A tryptophan set in a strand of mostly hydrophobic residues marks the binding site on this target, an FAD-binding FR-type domain-containing protein from Oceanospirillales. The binder is a 63-residue minibinder. All structures and binding effects described here are computed, and none is measured.

Target sequence: MARSSARELSIQSIKSLSPHMKRVTLTGESLSDFPPDQATAYVKLAFDNPAMPEKPLLRSFSVVSSDQNTQHLTIDFAVHPGGNDQGPAARWLESASIGDPISVHGPGPTKRVNREADWFILTGDLTALPAIRANIEILPANAKGYVILEIPHQDDQQSLALEASSIPKGLEIIWVINPHPGQQKELLRETLANLPRLPGNPYLWAASELNSVLEIRNWVNGESLAPRSSRYISSYWQLGLSDEAHKVQKKEKLAEA

Starting binder: MESLEEELERDAAAALPGGRRVRSERRSRRSRREVYDLADGRSVAVTVVRLSPEVFIIRRKEL

Structure prediction before any mutation:
Amino acid sequence: MARSSARELSIQSIKSLSPHMKRVTLTGESLSDFPPDQATAYVKLAFDNPAMPEKPLLRSFSVVSSDQNTQHLTIDFAVHPGGNDQGPAARWLESASIGDPISVHGPGPTKRVNREADWFILTGDLTALPAIRANIEILPANAKGYVILEIPHQDDQQSLALEASSIPKGLEIIWVINPHPGQQKELLRETLANLPRLPGNPYLWAASELNSVLEIRNWVNGESLAPRSSRYISSYWQLGLSDEAHKVQKKEKLAEA
Amino acid sequence: MESLEEELERDAAAALPGGRRVRSERRSRRSRREVYDLADGRSVAVTVVRLSPEVFIIRRKEL
């Protein structure tokens, strides 16, 4: 169902950034009032719901960019490797053509690192990579720390799509190649735990599969590394569950973080 | 089965065009480090760690 704040947009372009990342640019006159400076914000796309056509399936996507002059809104879609991808976004994208309509809600709030931290940990999988990219772009030039990204194929490194000059020299990017996303919940946590700690108080930004981020949250708590005021930990999906079932598990399990 | 050396060369070809490999070392059974000199005078170390037959860690560090 369209709300009074929904924007009715259409596909301007689709391109592949990497084997498992597609960039979609949306256009429409309703973008004339899309707010500027939305780095790390998200939007919700409304997809068809065959089981209940009156209740569209809403899915969140990071804002890659927007441009009021050209009335464009750009979003990156992670596509699961080798998989029978059954989600509504994947189904929509599989048959998507230039000119196809889509309703867009938001933007939602920004989810930015605290730039005043002494060092940074940014971690997640391909679904979180666009938000992590946006956070890298707003880091101070002297930022230090680690970016740990789980991707299905080594060529998905191209989906970071950042100029080397926009990445702080002290920020090390570590790629974890795993063709079976979500099946090793310890992987990001173990990679992080094996890295040297830097002096001072970090900020932690983490988003990935639910069980993977729970591993990170529990490790951070056990190490007293980043208190709640110095972290953002969220799940974007859960292996083996629908998005609706995942949201219930997310509220129950991550509310205590 | 692709060797760690093959993975490093493939990564170098994709990420470091024109780089000339100047050092290669096996740091353990599962870990290899290669150093490349780039045309612009930078040097970059690429480290690959194999965690399992299908799971790898790749790090790049400008020297």
């Amino acid at each position: 169902m369209a709300r009074s704040s929904a924007r009715e947009l259409s596909i301007q372009s689709i391109k592949s950034l990497s084997p498992h990342m597609k960039r979609v640019t949306l256009t429409g006159e309703s973008l004339s009032d899309f707010p500027p400076d939305q780095a790390t914000a998200y939007v919700k796309l409304a997809f068809d719901n065959p089981a209940m056509p009156e209740k569209p399936l809403l899915r969140s996507f990071s804002v890659v960019s927007s441009d009021q002059n050209t009335q464009h809104l750009t979003i990156d879609f992670a596509v699961h490797p080798g998989g029978n991808d059954q989600g509504p976004a994947a189904r929509w994208l599989e048959s998507a053509s230039i000119g196809d309509p889509i309703s867009v809600h938001g933007p939602g709030p920004t989810k930015r690192v605290n730039r005043e931290a002494d060092w940074f940990i940014l971690t997640g999988d391909l679904t979180a990579l666009p938000a992590i990219r946006a956070n890298i772009e707003i880091l101070p030039a002297n930022a230090k720390g680690y970016v740990i990204l789980e991707i299905p194929h080594q060529d998905d490194q191209q989906s970071l799509a950042l100029e080397a000059s926009s990445i702080p020299k002290g920020l090390e990017i570590i790629w974890v190649i795993n063709p079976h996303p979500g099946q090793q919940k310890e992987l990001l946590r173990e990679t992080l735990a094996n890295l040297p700690r830097l002096p001072g108080n970090p900020y932690l930004w983490a988003a990935s599969e639910l069980n993977s981020v729970l591993e990170i949250r529990n490790w951070v708590n056990g190490e007293s590394l980043a208190p709640r005021s110095s972290r953002y930990i969220s799940s974007y999906w859960q292996l083996g569950l629908s998005d609706e079932a995942h949201k219930v598990q997310k509220k129950e399990k991550l509310a205590e973080a | 089965m692709e060797s760690l050396e093959e993975e490093l060369e493939r990564d170098a070809a994709a990420a470091l065009p024109g780089g000339r490999r100047v050092r290669s070392e096996r740091r353990s059974r599962r870990s290899r480090r290669e150093v490349y000199d780039l045309a612009d005078g930078r040097s970059v170390a690429v480290t690959v760690v194999r965690l399992s037959p299908e799971v790898f860690i790749i790090r790049r560090k400008e020297l």

The binder's fourth strand pairs with the target strand that runs from Glu172 through Trp175 to Ile177, and its first helix lies near target Gln154, Asp155 and Gln157. Each variant is compared with the parent sequence, the best design up to that point. Edited positions always belong to the binder.

Val55Tyr+Ile58Ser underperforms by a wide margin in silico. In the parent, Val55 rests against target Asn178 and Leu187, and Ile58 against target Ile177. The variant has no reliably modelled binding mode, so the effects of the larger ring and the smaller polar side chain cannot be separated.

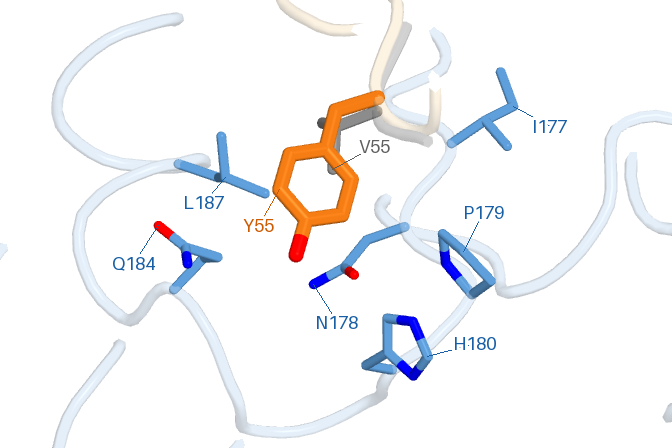
Val55Tyr near target Asn178, Pro179 and Leu187, with the old side chain in gray, the new one in orange and target residues in blue. These views use one predicted model apiece and draw its polar contacts as dashes; only those that persist from model to model count as bonds in the text.

Ile58Ser alone is predicted to be damaging. Serine keeps the backbone hydrogen bond to target Trp175 but loses the packing on Ile177, which suggests that strand pairing needs hydrophobic support here. The penalty is smaller than for the double edit, implicating Tyr55 as well.

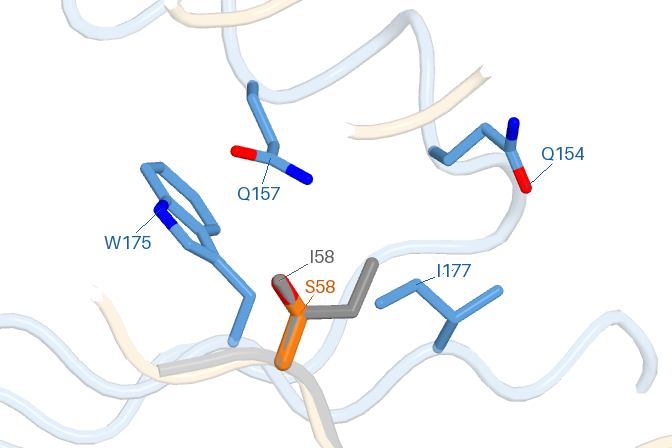
Ile58Ser with target Gln157, Trp175 and Ile177.

Ile57Tyr+Arg60His is predicted to be severely damaging. Tyr57 lies against target Ile174 and Val176, which isoleucine only grazes. His60 gains a backbone hydrogen bond to target Ile173, but both position 60 and binder Asp11 lose their hydrogen bonds to Gln157. That loss may outweigh the new packing, though neither edit is isolated.

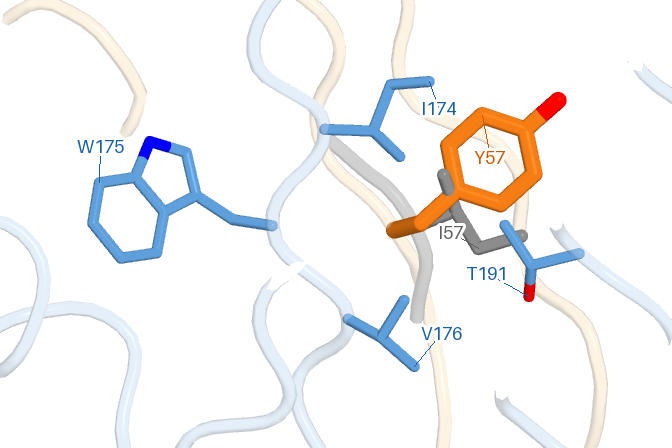
Ile57Tyr with target Ile174, Trp175, Val176 and Thr191.

Glu54Ala is predicted to be tolerated, and the parent is kept. Alanine still touches target Pro179 but gives up the hydrogen bond to His180, so that bond appears to contribute little.

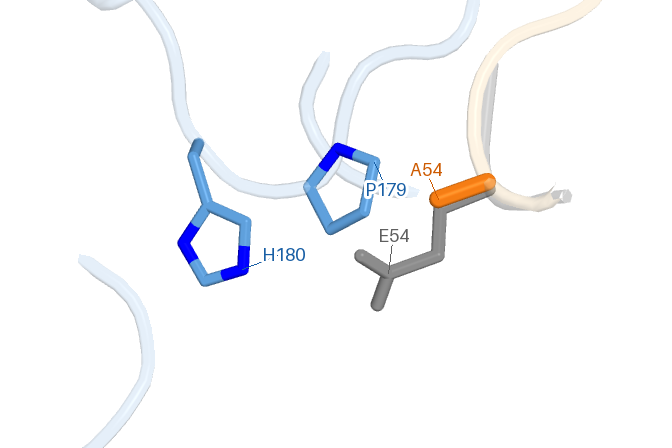
Glu54Ala beside target Pro179 and His180.

Ala14Lys outperforms the parent in silico and is carried forward. Alanine makes no persistent contact, whereas lysine reaches from the helix to target Asp155, lying against it and forming a salt bridge. This pairing of opposite charges probably explains the gain in this background.

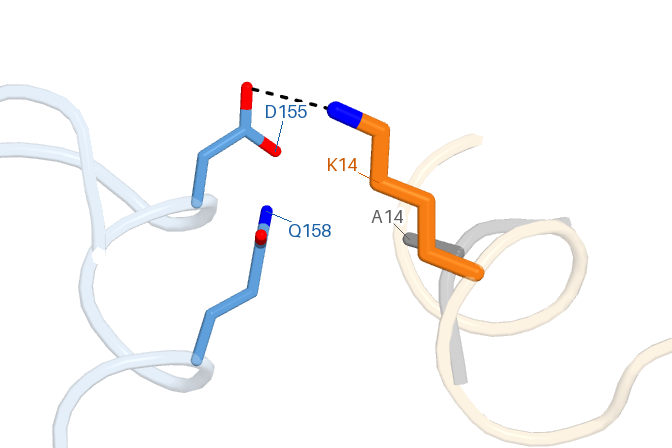
Ala14Lys with target Asp155 and Gln158.

Asp11Arg+Ala15Ser+Arg60Glu is predicted to be advantageous and becomes the parent sequence. Where Asp11 bonds to target Gln157, Arg11 lies along Gln154 and hydrogen-bonds to it, including through backbone. Ser15 bonds to both glutamines, which alanine's methyl group cannot do. Glu60 retains a bond to Gln157 and extends the backbone pairing to target Ile173. Binder Lys14 and Ile58 now also touch Gln154, while Arg10 no longer does. The glutamine amides suit such polar partners, but the gain belongs to the edits as a group.

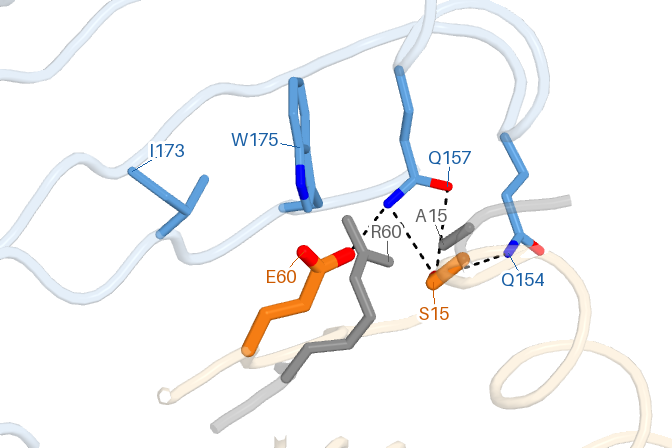
Arg60Glu and Ala15Ser with target Gln154, Gln157, Ile173 and Trp175.

Lys14Phe+Ile58Arg underperforms heavily in silico. Phe14 loses the salt bridge to target Asp155 and finds no lasting replacement. Arg58 bonds to target Gln157 but leaves Ile177, as serine does, and binder Ser15 loses its bonds to both glutamines. The result again fits a need for a hydrophobic residue at 58, although Phe14 may share the blame.

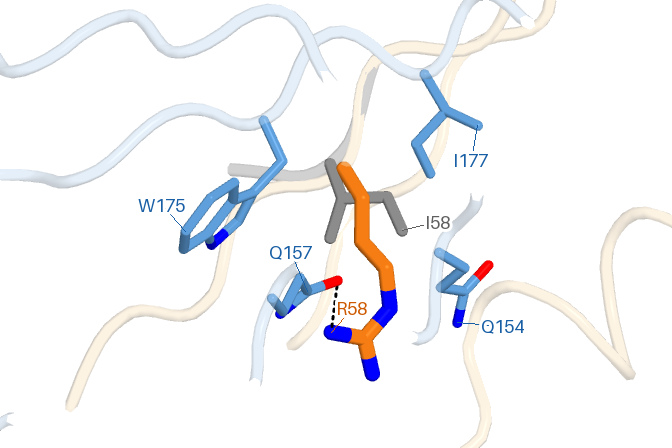
Ile58Arg with target Gln154, Gln157, Trp175 and Ile177.

For Glu54Thr+Val55Arg+Glu60Asp, the prediction is severe damage. No dependable complex emerges, so the new contacts are unknown. Arg55 puts a long, charged side chain where valine meets target Leu187, and Asp60 shortens the side chain that reaches toward Gln157. Either could contribute, as could Thr54 beside target Pro179.

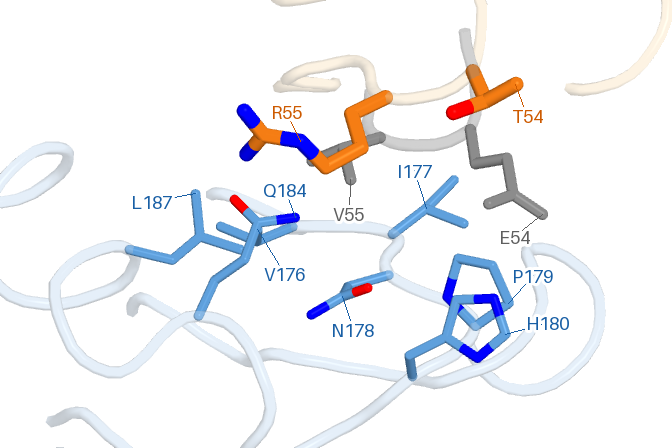
Val55Arg and Glu54Thr, laid onto the earlier design's pose, near target Pro179, His180 and Leu187.

Lys14Ala+Ser15Ala+Val55Ile performs on a par with the parent in silico and is not adopted. The alanines give up the salt bridge to target Asp155 and the hydrogen bonds to Gln154 and Gln157. Ile55 keeps valine's contacts and adds target Gln184. Elsewhere, binder Arg42 meets Ala164, Ile57 meets Val176, and Glu60 bonds to Trp175. These gains may compensate, or Lys14 and Ser15 may matter less once Arg11 is present.

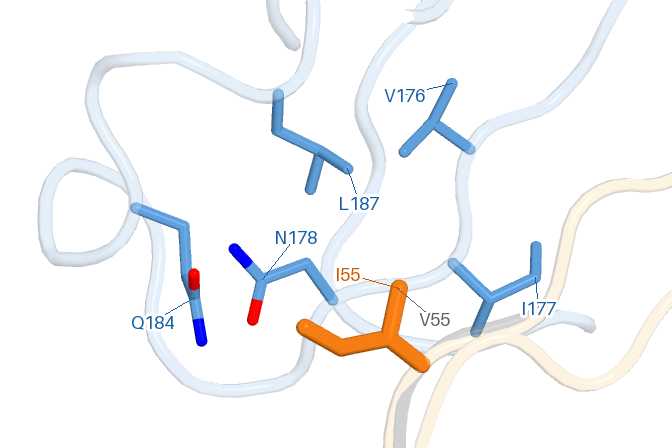
Val55Ile with target Asn178, Gln184 and Leu187.

Arg11Ser is predicted to be highly damaging. Serine still touches target Gln154, and binder Leu8 now does too, but arginine's hydrogen bonds are gone. Binder Lys14 also loses Gln154 and its salt bridge to Asp155, and Ser15 loses its bond to Gln154. This single edit suggests that the long arginine side chain holds the helix in position for its neighbours.

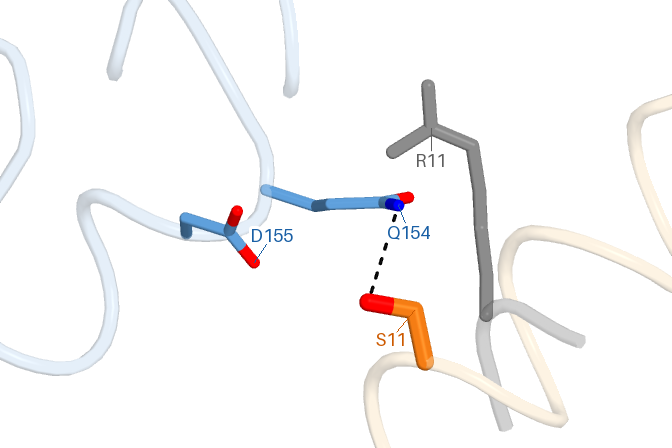
Arg11Ser near target Gln154 and Asp155, with the old binder laid onto the new pose.

Val49Thr+Glu62Gln outperforms the parent in silico, and both edits are retained. Neither residue at 49 engages the target steadily, and Gln62 lies against target Lys169 as glutamate does. Binder Ile58 gains packing on Trp175 and Glu60 a hydrogen bond to it. The effect may be indirect, since contacts at the edited positions do not explain it.

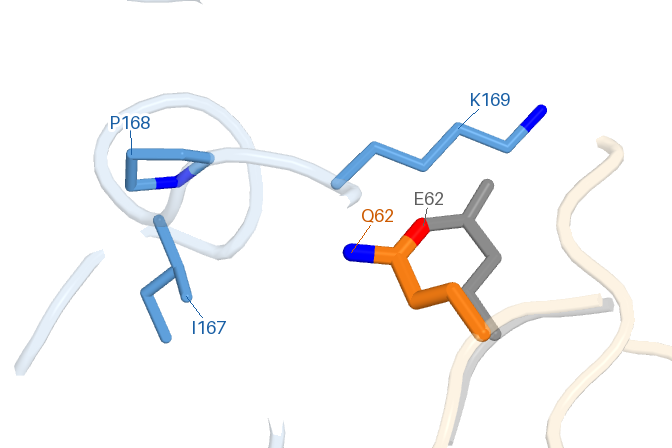
Glu62Gln with target Ile167, Pro168 and Lys169.

Val55Ile on its own is predicted to be neutral, so valine stays. Both residues sit against target Asn178 and Leu187. This spot appears to accept either branched aliphatic side chain, with no benefit from the extra carbon.

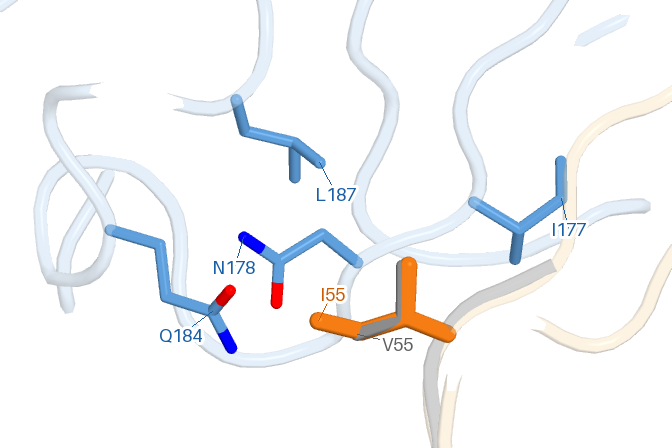
Val55Ile with target Ile177, Asn178, Gln184 and Leu187.

Lys14Ser+Ser15Arg+Val55Tyr falls far below the parent in silico. Ser14 trades the salt bridge to target Asp155 for a hydrogen bond to Gln154. Arg15 bonds to the target backbone at Gln157 and Leu160 and lies against Leu162 and Trp175, while Tyr55 spreads onto Pro179 and Gln184. The added contacts do not explain the decline. Both variants containing Tyr55 fare badly, suggesting that the ring is too bulky, but it is never tested alone.

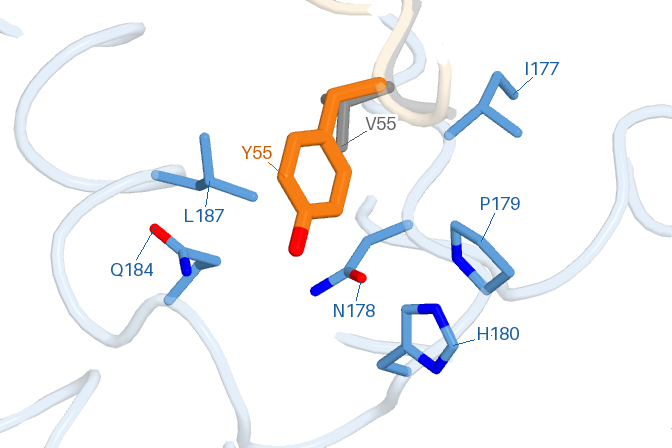
Val55Tyr with target Asn178, Pro179, Gln184 and Leu187.

Met1His+Ser31Ala is predicted to be tolerated and is not carried forward. The binder's N-terminus and position 31, in its second strand, make no sustained target contact before or after the edits, consistent with the unchanged outcome.

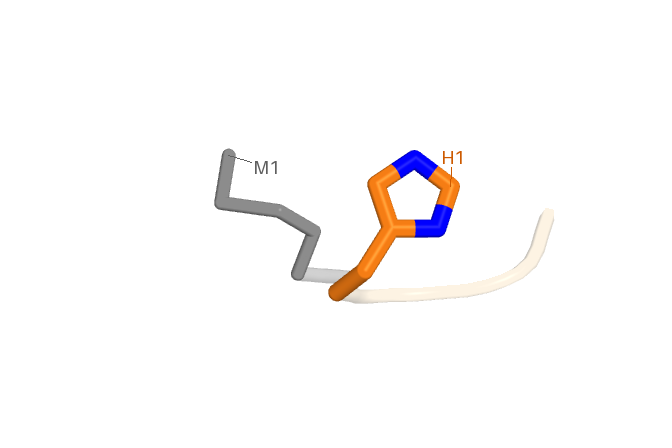
Met1His, with no target residue close enough to draw.

Met1His alone makes no appreciable difference in silico, and the parent stands. Like methionine, histidine has no stable partner on the target.

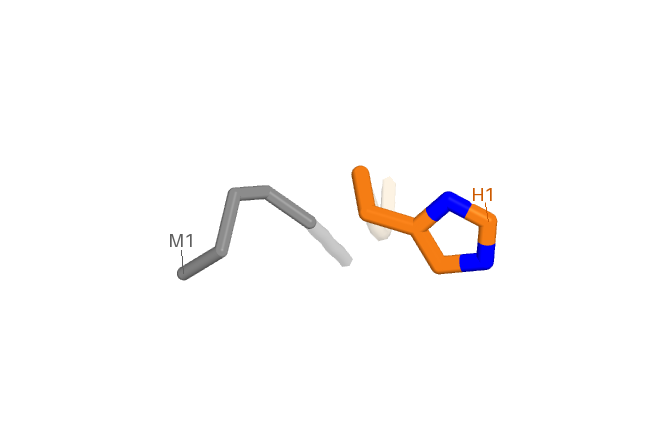
Met1His, too far from the target for any of its residues to be drawn.

The best design carries Asp11Arg+Ala14Lys+Ala15Ser+Val49Thr+Arg60Glu+Glu62Gln. It far outperforms the starting binder in silico, and its interface is predicted with confidence.

Final binder: MESLEEELERRAAKSLPGGRRVRSERRSRRSRREVYDLADGRSVAVTVTRLSPEVFIIREKQL

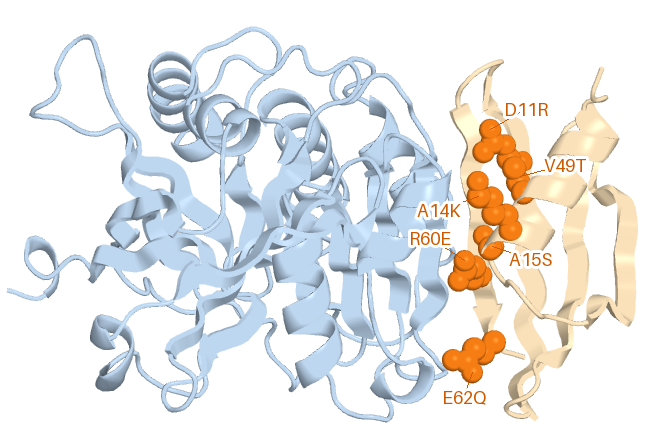
The whole final complex, with the target in pale blue, the binder in pale orange and side chains that differ from the start as orange spheres.

For this target, the predictions favor a paired strand supported by a polar helix face. Binder Phe56, Ile58 and Glu60 form backbone hydrogen bonds with target Ile177, Trp175 and Ile173, respectively. Position 58 calls for a hydrophobic side chain that covers Ile177, and position 55 for valine or isoleucine against Leu187. Binder Ile57 on Val176, Phe56 on Ile177 and the salt bridge from Arg59 to Glu172 complete the strand's main contacts, though none is tested in isolation. Glu60 and Gln62 are favored as parts of combined edits.

On the helix, the predictions most clearly favor Arg11, hydrogen-bonded to target Gln154. Lysine at 14 suits Asp155 and serine at 15 suits Gln157, but both appear replaceable in at least one background. Positions 1, 31 and 54 accept the changes tried. The predictions argue against serine at 11 or 58 and, from combined edits only, against arginine at 58 and tyrosine or arginine at 55.